Side-chain substitutions in a nanobody against a Fusobacterium DUF2642 protein

The target was a DUF2642 domain-containing protein from Fusobacterium, or possibly one domain of it: MKELLQKLAWKKCHIATVNHKFRDVTILDVADGFVLIETDEKEKVLINLQFVRVVVEAKEDALPPVFVPHDL

The starting binder was a nanobody (VHH): EVQLVESGGGLVQPGGSLTLSCAASGFSVRYSSGAWYRQAPGKKRELVAGILSGGGTNYMDSVKGRFTISRDNAKNSVYLQMNSLRAEDTAVYYCAALDLRSPDLEMYWGQGTLVTVSS

Backbone model:
Amino acid sequence: MKELLQKLAWKKCHIATVNHKFRDVTILDVADGFVLIETDEKEKVLINLQFVRVVVEAKEDALPPVFVPHDL
Amino acid sequence: EVQLVESGGGLVQPGGSLTLSCAASGFSVRYSSGAWYRQAPGKKRELVAGILSGGGTNYMDSVKGRFTISRDNAKNSVYLQMNSLRAEDTAVYYCAALDLRSPDLEMYWGQGTLVTVSS
């Protein structure tokens, strides 16, 4: 997981955790078992990697996320 | 006072090389995550390369193998080595850094440096 997330450094991604979905977030750092992201609202969030389930790069015409949104 | 100052931009012929520098003051790049972005006229700003605090790097597809991002903790600077330059690399290049030790996790941006690749 860590090596793959490092390849997404500073890219926009969608991240599904066990209890939350983050869309269009930027991966700013990966260290000490955490990923640091920034949302489109410029909020910084630390996510423990043990709770991360799916990470998808948000490309120009990204397909719908493969994870199941909690709110849907 | 925190500043990021880019330098090294200029006019270069296709196939040439430039080294961009991003000198930081007011925080240490040792404990930072950094990136280079670029923006050509009439286009959206795009990520060129990123470097995480642990050294992991990432590049946009069109620059892989030609550009190298690096960090020098002793000089408190982040660099972008650009080789095999092409006309489509013409843009204003911006340095960004996140200071991981700041209480607000502040992100800083430089003023930009112009790179022109002219045939």

The site included target Gln6 and Lys7 in a helix, Leu8 and Ala9 in a loop, and the strand residues Trp10, Lys11, Thr26 to Val30, Leu36 and Lys44. In the starting complex, the binder's CDR1, CDR3 and framework gathered around target Trp10, while CDR2 lay against the flanking residues and reached target Asp29 and Val30. Numbering is sequential along each chain and follows no antibody scheme.

Every structure and binding outcome described here was predicted by computation, and none was measured. Each mutant was made from and compared with the working design, the best sequence up to that point.

Changing leucine 52 to tryptophan in CDR2 made predicted affinity much lower. Leu52 had rested against target Gln6, Ala9 and Val30, whereas the mutant could not be placed reliably on the target. The indole was probably too large for the space between helix and strand.

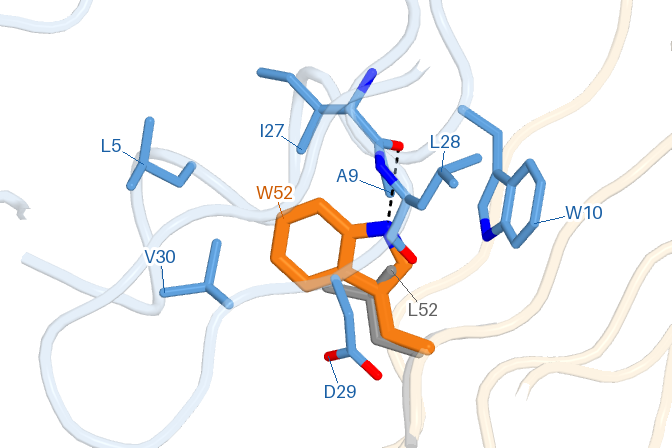
Leucine 52 to tryptophan, with the old side chain in gray, the new one in orange and target residues, including Ala9 and Val30, in blue. In every panel, a dashed line is a polar contact in that particular model; the discussion ignores those that don't recur across predictions.

With glycine 56 to glutamine, also in CDR2, the modelled interaction got stronger. Glycine had only grazed target Gln6, but glutamine packed against it, presumably extending the interface at its edge. Gln56 entered the working design.

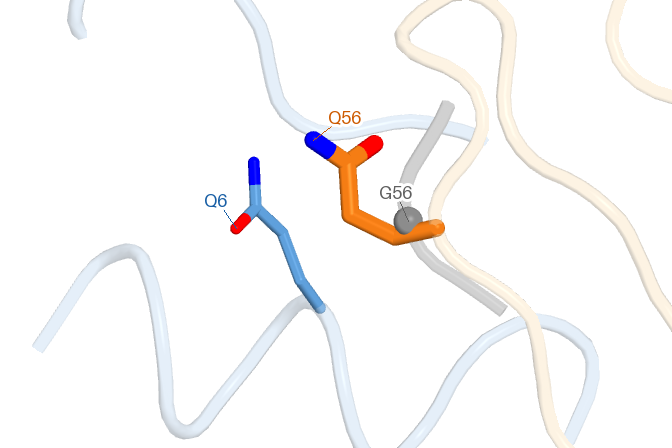
Glycine 56 to glutamine beside target Gln6.

Leucine 52 to phenylalanine left predicted affinity about the same. The ring retained leucine's partners and also reached target Ile27, Leu28 and Asp29. However, binder Asn58 lost its hydrogen bond to the backbone of target Lys7, and binder Leu105 lost contact with target Leu36. Gains and losses may have cancelled, and Leu52 stayed.

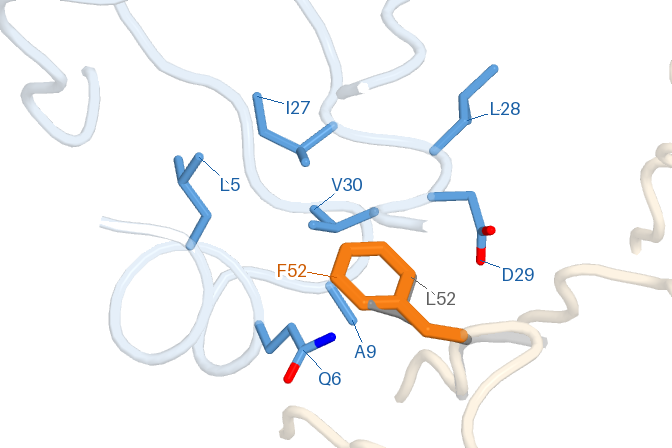
Leucine 52 to phenylalanine among target Gln6, Ala9 and Ile27 to Val30.

The substitution of asparagine 58 to glutamine in CDR2 greatly weakened the modelled interaction. Asn58 had hydrogen-bonded to the backbone of target Lys7 and Ala9 and packed against those residues, Leu8 and Lys11. No dependable binding geometry emerged for the mutant. Backbone partners have little freedom to move, so an extra methylene may have pushed the amide out of register.

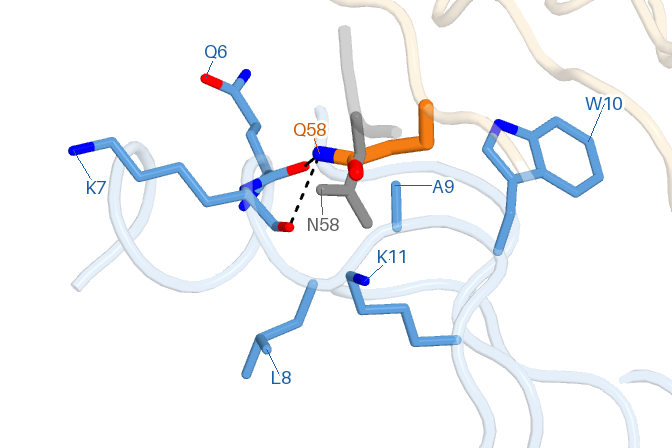
Asparagine 58 to glutamine along target Gln6 to Lys11.

For leucine 52 to threonine, predicted affinity was far lower. The mutant's position on the target was uncertain. Threonine is short, branched and polar, and probably could not span the gap that leucine had filled against target Gln6, Ala9 and Val30.

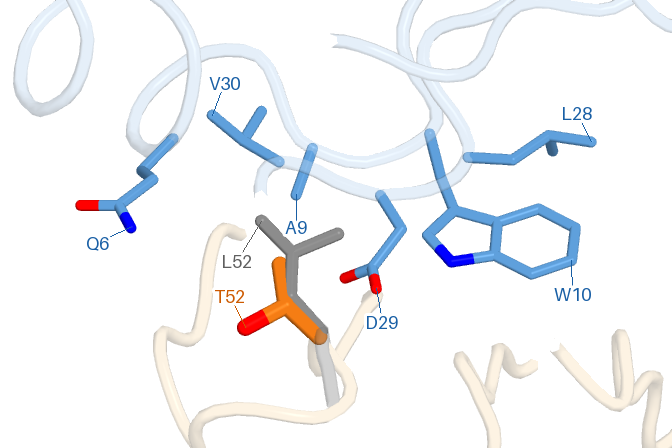
Leucine 52 to threonine, laid onto the earlier design's pose, near target Gln6, Ala9 and Val30.

In CDR1, alanine 35 to lysine made the modelled interaction weaker. The alanine methyl group had touched target Trp10, and the lysine mutant gave no trustworthy complex. A long, charged side chain was likely hard to accommodate beside the indole.

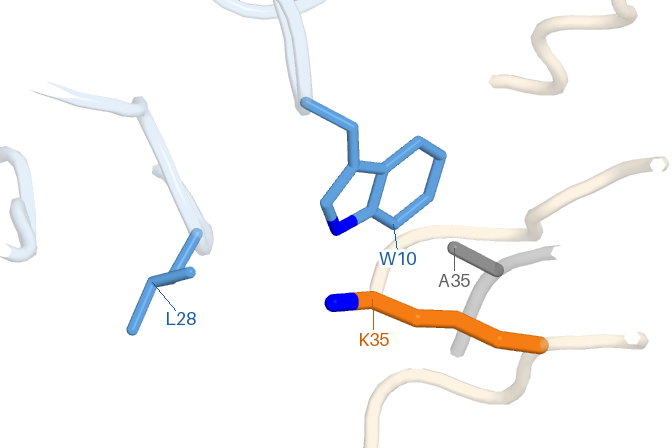
Alanine 35 to lysine near target Trp10 and Leu28.

Glycine 34 to tryptophan, one position earlier, lowered predicted affinity. Both residues made a backbone hydrogen bond to target Trp10, so the contacts did not explain the loss. Strain within the nanobody from the added bulk was one possibility.

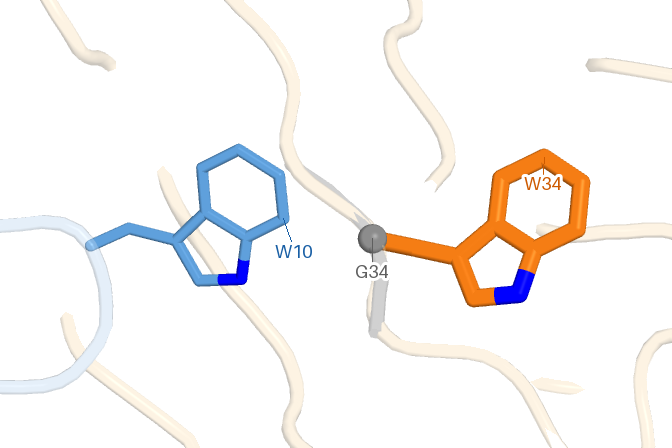
Glycine 34 to tryptophan beside target Trp10.

After the CDR1 substitution of serine 33 to phenylalanine, the modelled interaction was much weaker. Ser33 had packed against target Trp10 and hydrogen-bonded to it and to the backbone of target Leu28. The mutant had no well-defined binding mode. Phenylalanine lacks the hydroxyl needed for those bonds, and its ring may also have crowded the site.

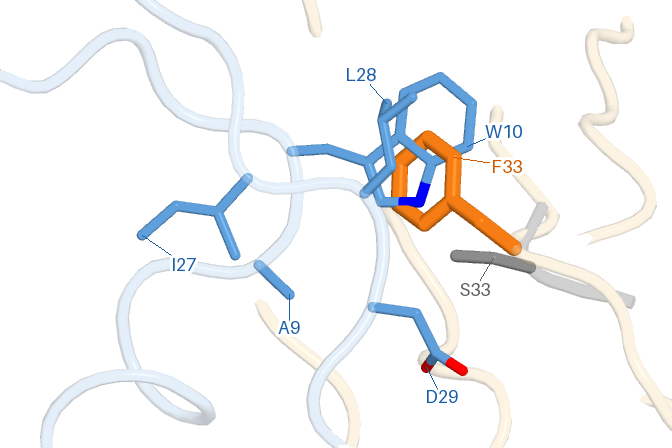
Serine 33 to phenylalanine, superimposed on the earlier design's pose, near target Trp10, Leu28 and Asp29.

Leucine 98 to valine in CDR3 gave much higher predicted affinity. In the working design, Leu98 had lain against target Leu28, whereas valine lay against target Trp10. The shorter, beta-branched side chain may have let the indole sit more snugly. The contacts were only a partial explanation, since leucine had also touched Trp10 in the starting complex. Val98 was carried forward with Gln56.

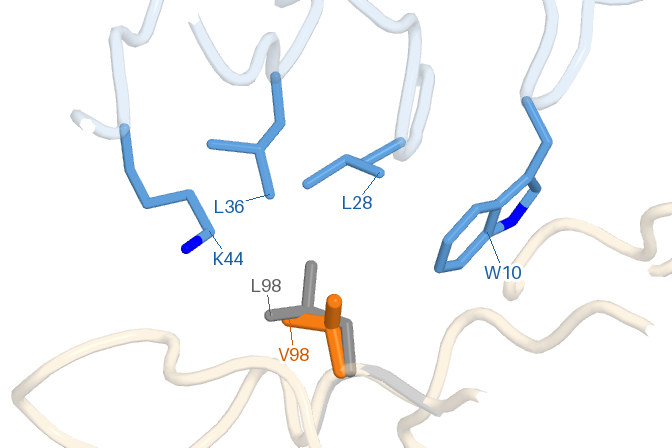
Leucine 98 to valine with target Trp10, Leu28, Leu36 and Lys44.

Changing serine 33 to glycine sharply weakened the modelled interaction. The hydrogen bonds to target Trp10 and Leu28 disappeared, as did packing against target Asp29, and glycine scarcely reached Trp10. Binder Ile51 gained a backbone hydrogen bond to that tryptophan, while binder Ala96 lost contact with it. Because glycine adds no bulk, the result suggested that serine's own contacts mattered.

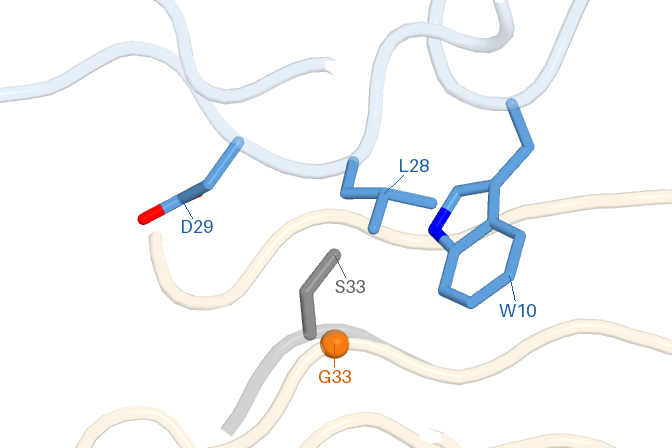
Serine 33 to glycine near target Trp10, Leu28 and Asp29.

With asparagine 58 to aspartate, predicted affinity was much lower. Aspartate packed against target Lys7 and Lys11 and formed a salt bridge with the latter, but the hydrogen bonds to the target backbone were lost. Elsewhere, binder Tyr59 gained a backbone hydrogen bond to target Lys11, binder Leu52 reached target Asp29, and binder Leu105 left target Leu36. Unlike an amide, a carboxylate cannot donate hydrogen bonds to backbone carbonyls, and the new charge pair apparently did not compensate.

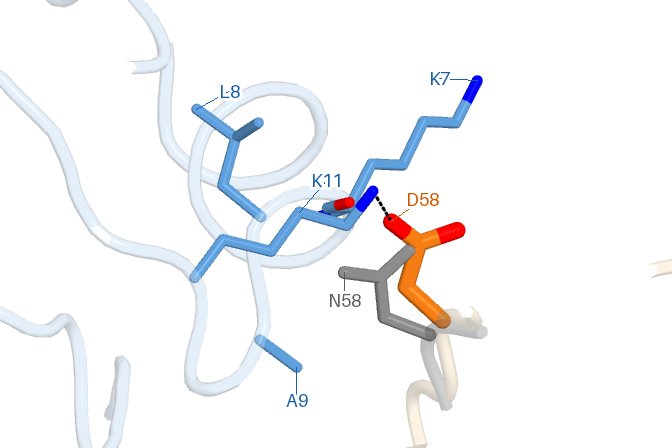
Asparagine 58 to aspartate beside target Lys7, Leu8, Ala9 and Lys11.

Leucine 52 to phenylalanine, now made in the presence of Val98, strengthened the modelled interaction. As before, the ring added target Ile27, Leu28 and Asp29 to leucine's partners, and binder Asn58 lost its bond to the backbone of target Lys7. This time there was no accompanying loss at binder Leu105. The two backgrounds differed only at position 98, so valine may have allowed the broader packing to pay off. Phe52 joined the working design.

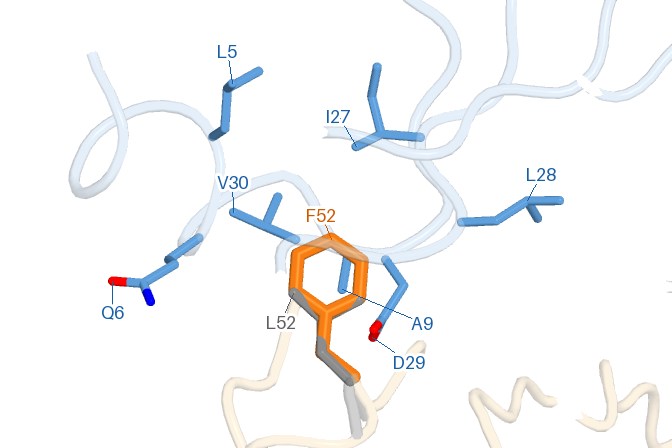
Leucine 52 to phenylalanine with target Leu5, Gln6, Ala9 and Ile27 to Val30.

The alanine 35 to valine mutant had far lower predicted affinity. Alanine had fitted against target Trp10, but with valine the complex could not be modelled with confidence. Since both a hydrophobic and a charged replacement had fared poorly, lack of room was the likely common cause.

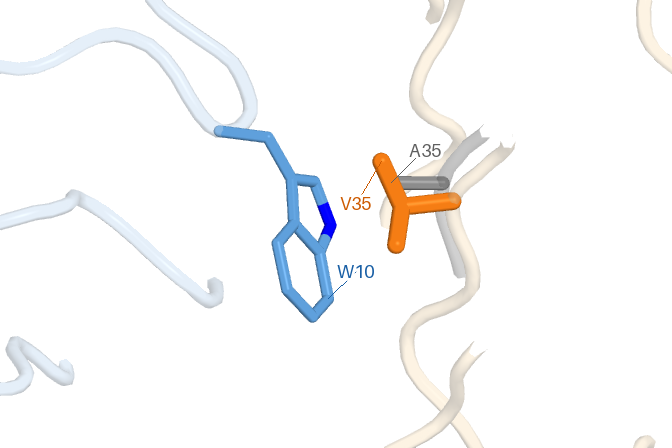
Alanine 35 to valine beside target Trp10.

Repeated in the design carrying Phe52 and Val98, asparagine 58 to glutamine again made the modelled interaction far weaker. Asn58 had still hydrogen-bonded to the backbone of target Ala9 and packed along the neighboring residues, and the mutant again lacked a reliable placement. The need for a short amide appeared to hold in both backgrounds.

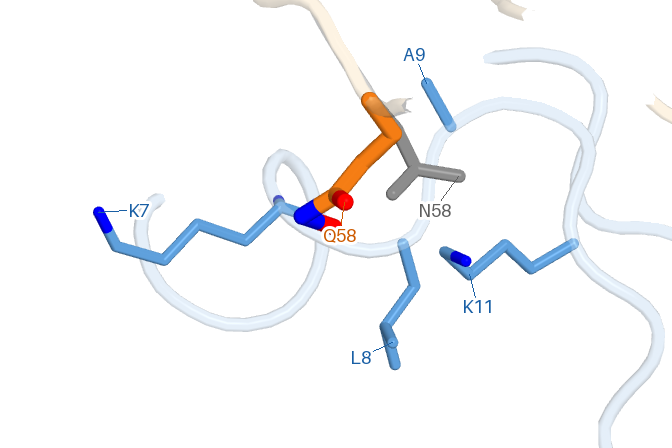
Asparagine 58 to glutamine near target Lys7, Leu8, Ala9 and Lys11.

Phenylalanine 52 to glutamate lowered predicted affinity greatly. The ring had covered target Gln6, Ala9 and Ile27 to Val30, and no convincing arrangement was found with glutamate. Burying a carboxylate on this largely nonpolar patch, close to target Asp29, would probably be costly.

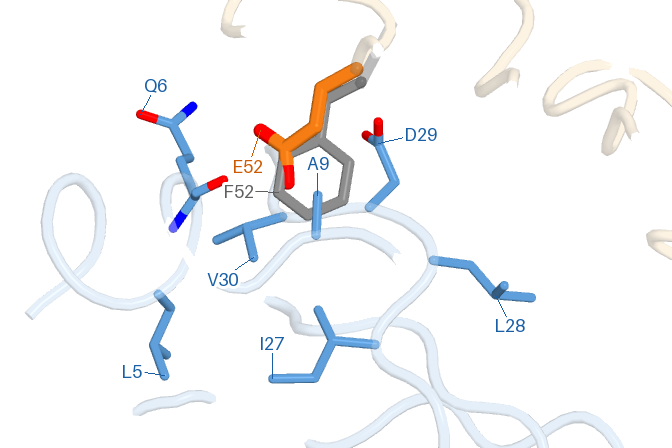
Phenylalanine 52 to glutamate among target Gln6, Ala9 and Ile27 to Val30.

For serine 33 to arginine, the modelled interaction became much weaker. Serine had nestled among target Trp10, Leu28 and Asp29, whereas the mutant's orientation was unresolved. Arginine can donate hydrogen bonds and might have paired with the aspartate, but it was presumably too long for this position.

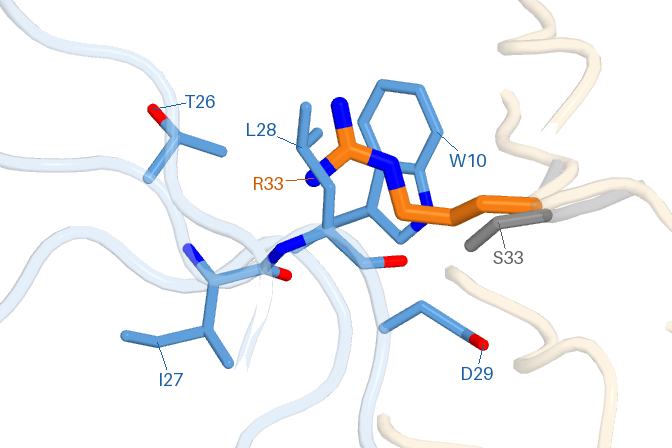
Serine 33 to arginine, laid onto the earlier design's pose, near target Trp10 and Thr26 to Asp29.

Methionine 107 to tyrosine in CDR3 resulted in much lower predicted affinity. Tyrosine kept methionine's packing against target Trp10 and Leu28 and added target Lys44, so the contacts alone did not account for the result. A flexible thioether may have followed this surface better than a rigid phenol ring.

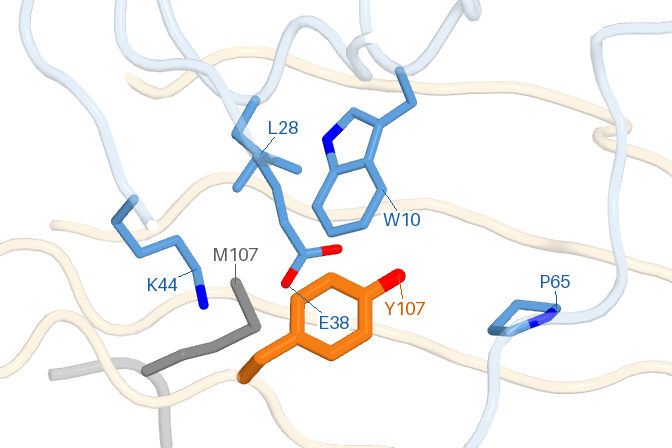
Methionine 107 to tyrosine with target Trp10, Leu28, Glu38 and Lys44.

The best design overall carried Phe52, Gln56 and Val98. Its interface was modelled with confidence, and its predicted affinity was far higher than that of the starting nanobody.

Its sequence was: EVQLVESGGGLVQPGGSLTLSCAASGFSVRYSSGAWYRQAPGKKRELVAGIFSGGQTNYMDSVKGRFTISRDNAKNSVYLQMNSLRAEDTAVYYCAAVDLRSPDLEMYWGQGTLVTVSS

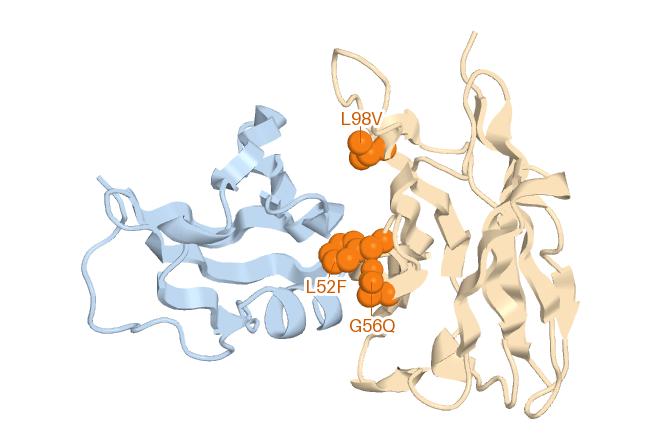
The whole final complex, with the target in pale blue, the binder in pale orange and the substituted side chains Phe52, Gln56 and Val98 as orange spheres.

The predictions favored a binder that fitted closely around target Trp10. On the binder, this meant a small hydrogen-bonding serine at 33, glycine at 34, alanine at 35, a compact valine at 98 and a flexible methionine at 107. Binder Tyr37, Leu47 and Ala96 also lined this pocket but were not varied. In CDR2, the favored residues were an asparagine at 58 to bond with the target backbone, a glutamine at 56 to reach target Gln6, and a hydrophobic side chain at 52, where phenylalanine surpassed leucine once Val98 was present.

The predictions disfavored added bulk at binder positions 33 to 35, removal of the Ser33 side chain, a longer or negatively charged residue at 58, tyrosine at 107, and an oversized, short polar or acidic residue at 52. Additional contacts, even a salt bridge, did not by themselves ensure higher predicted affinity.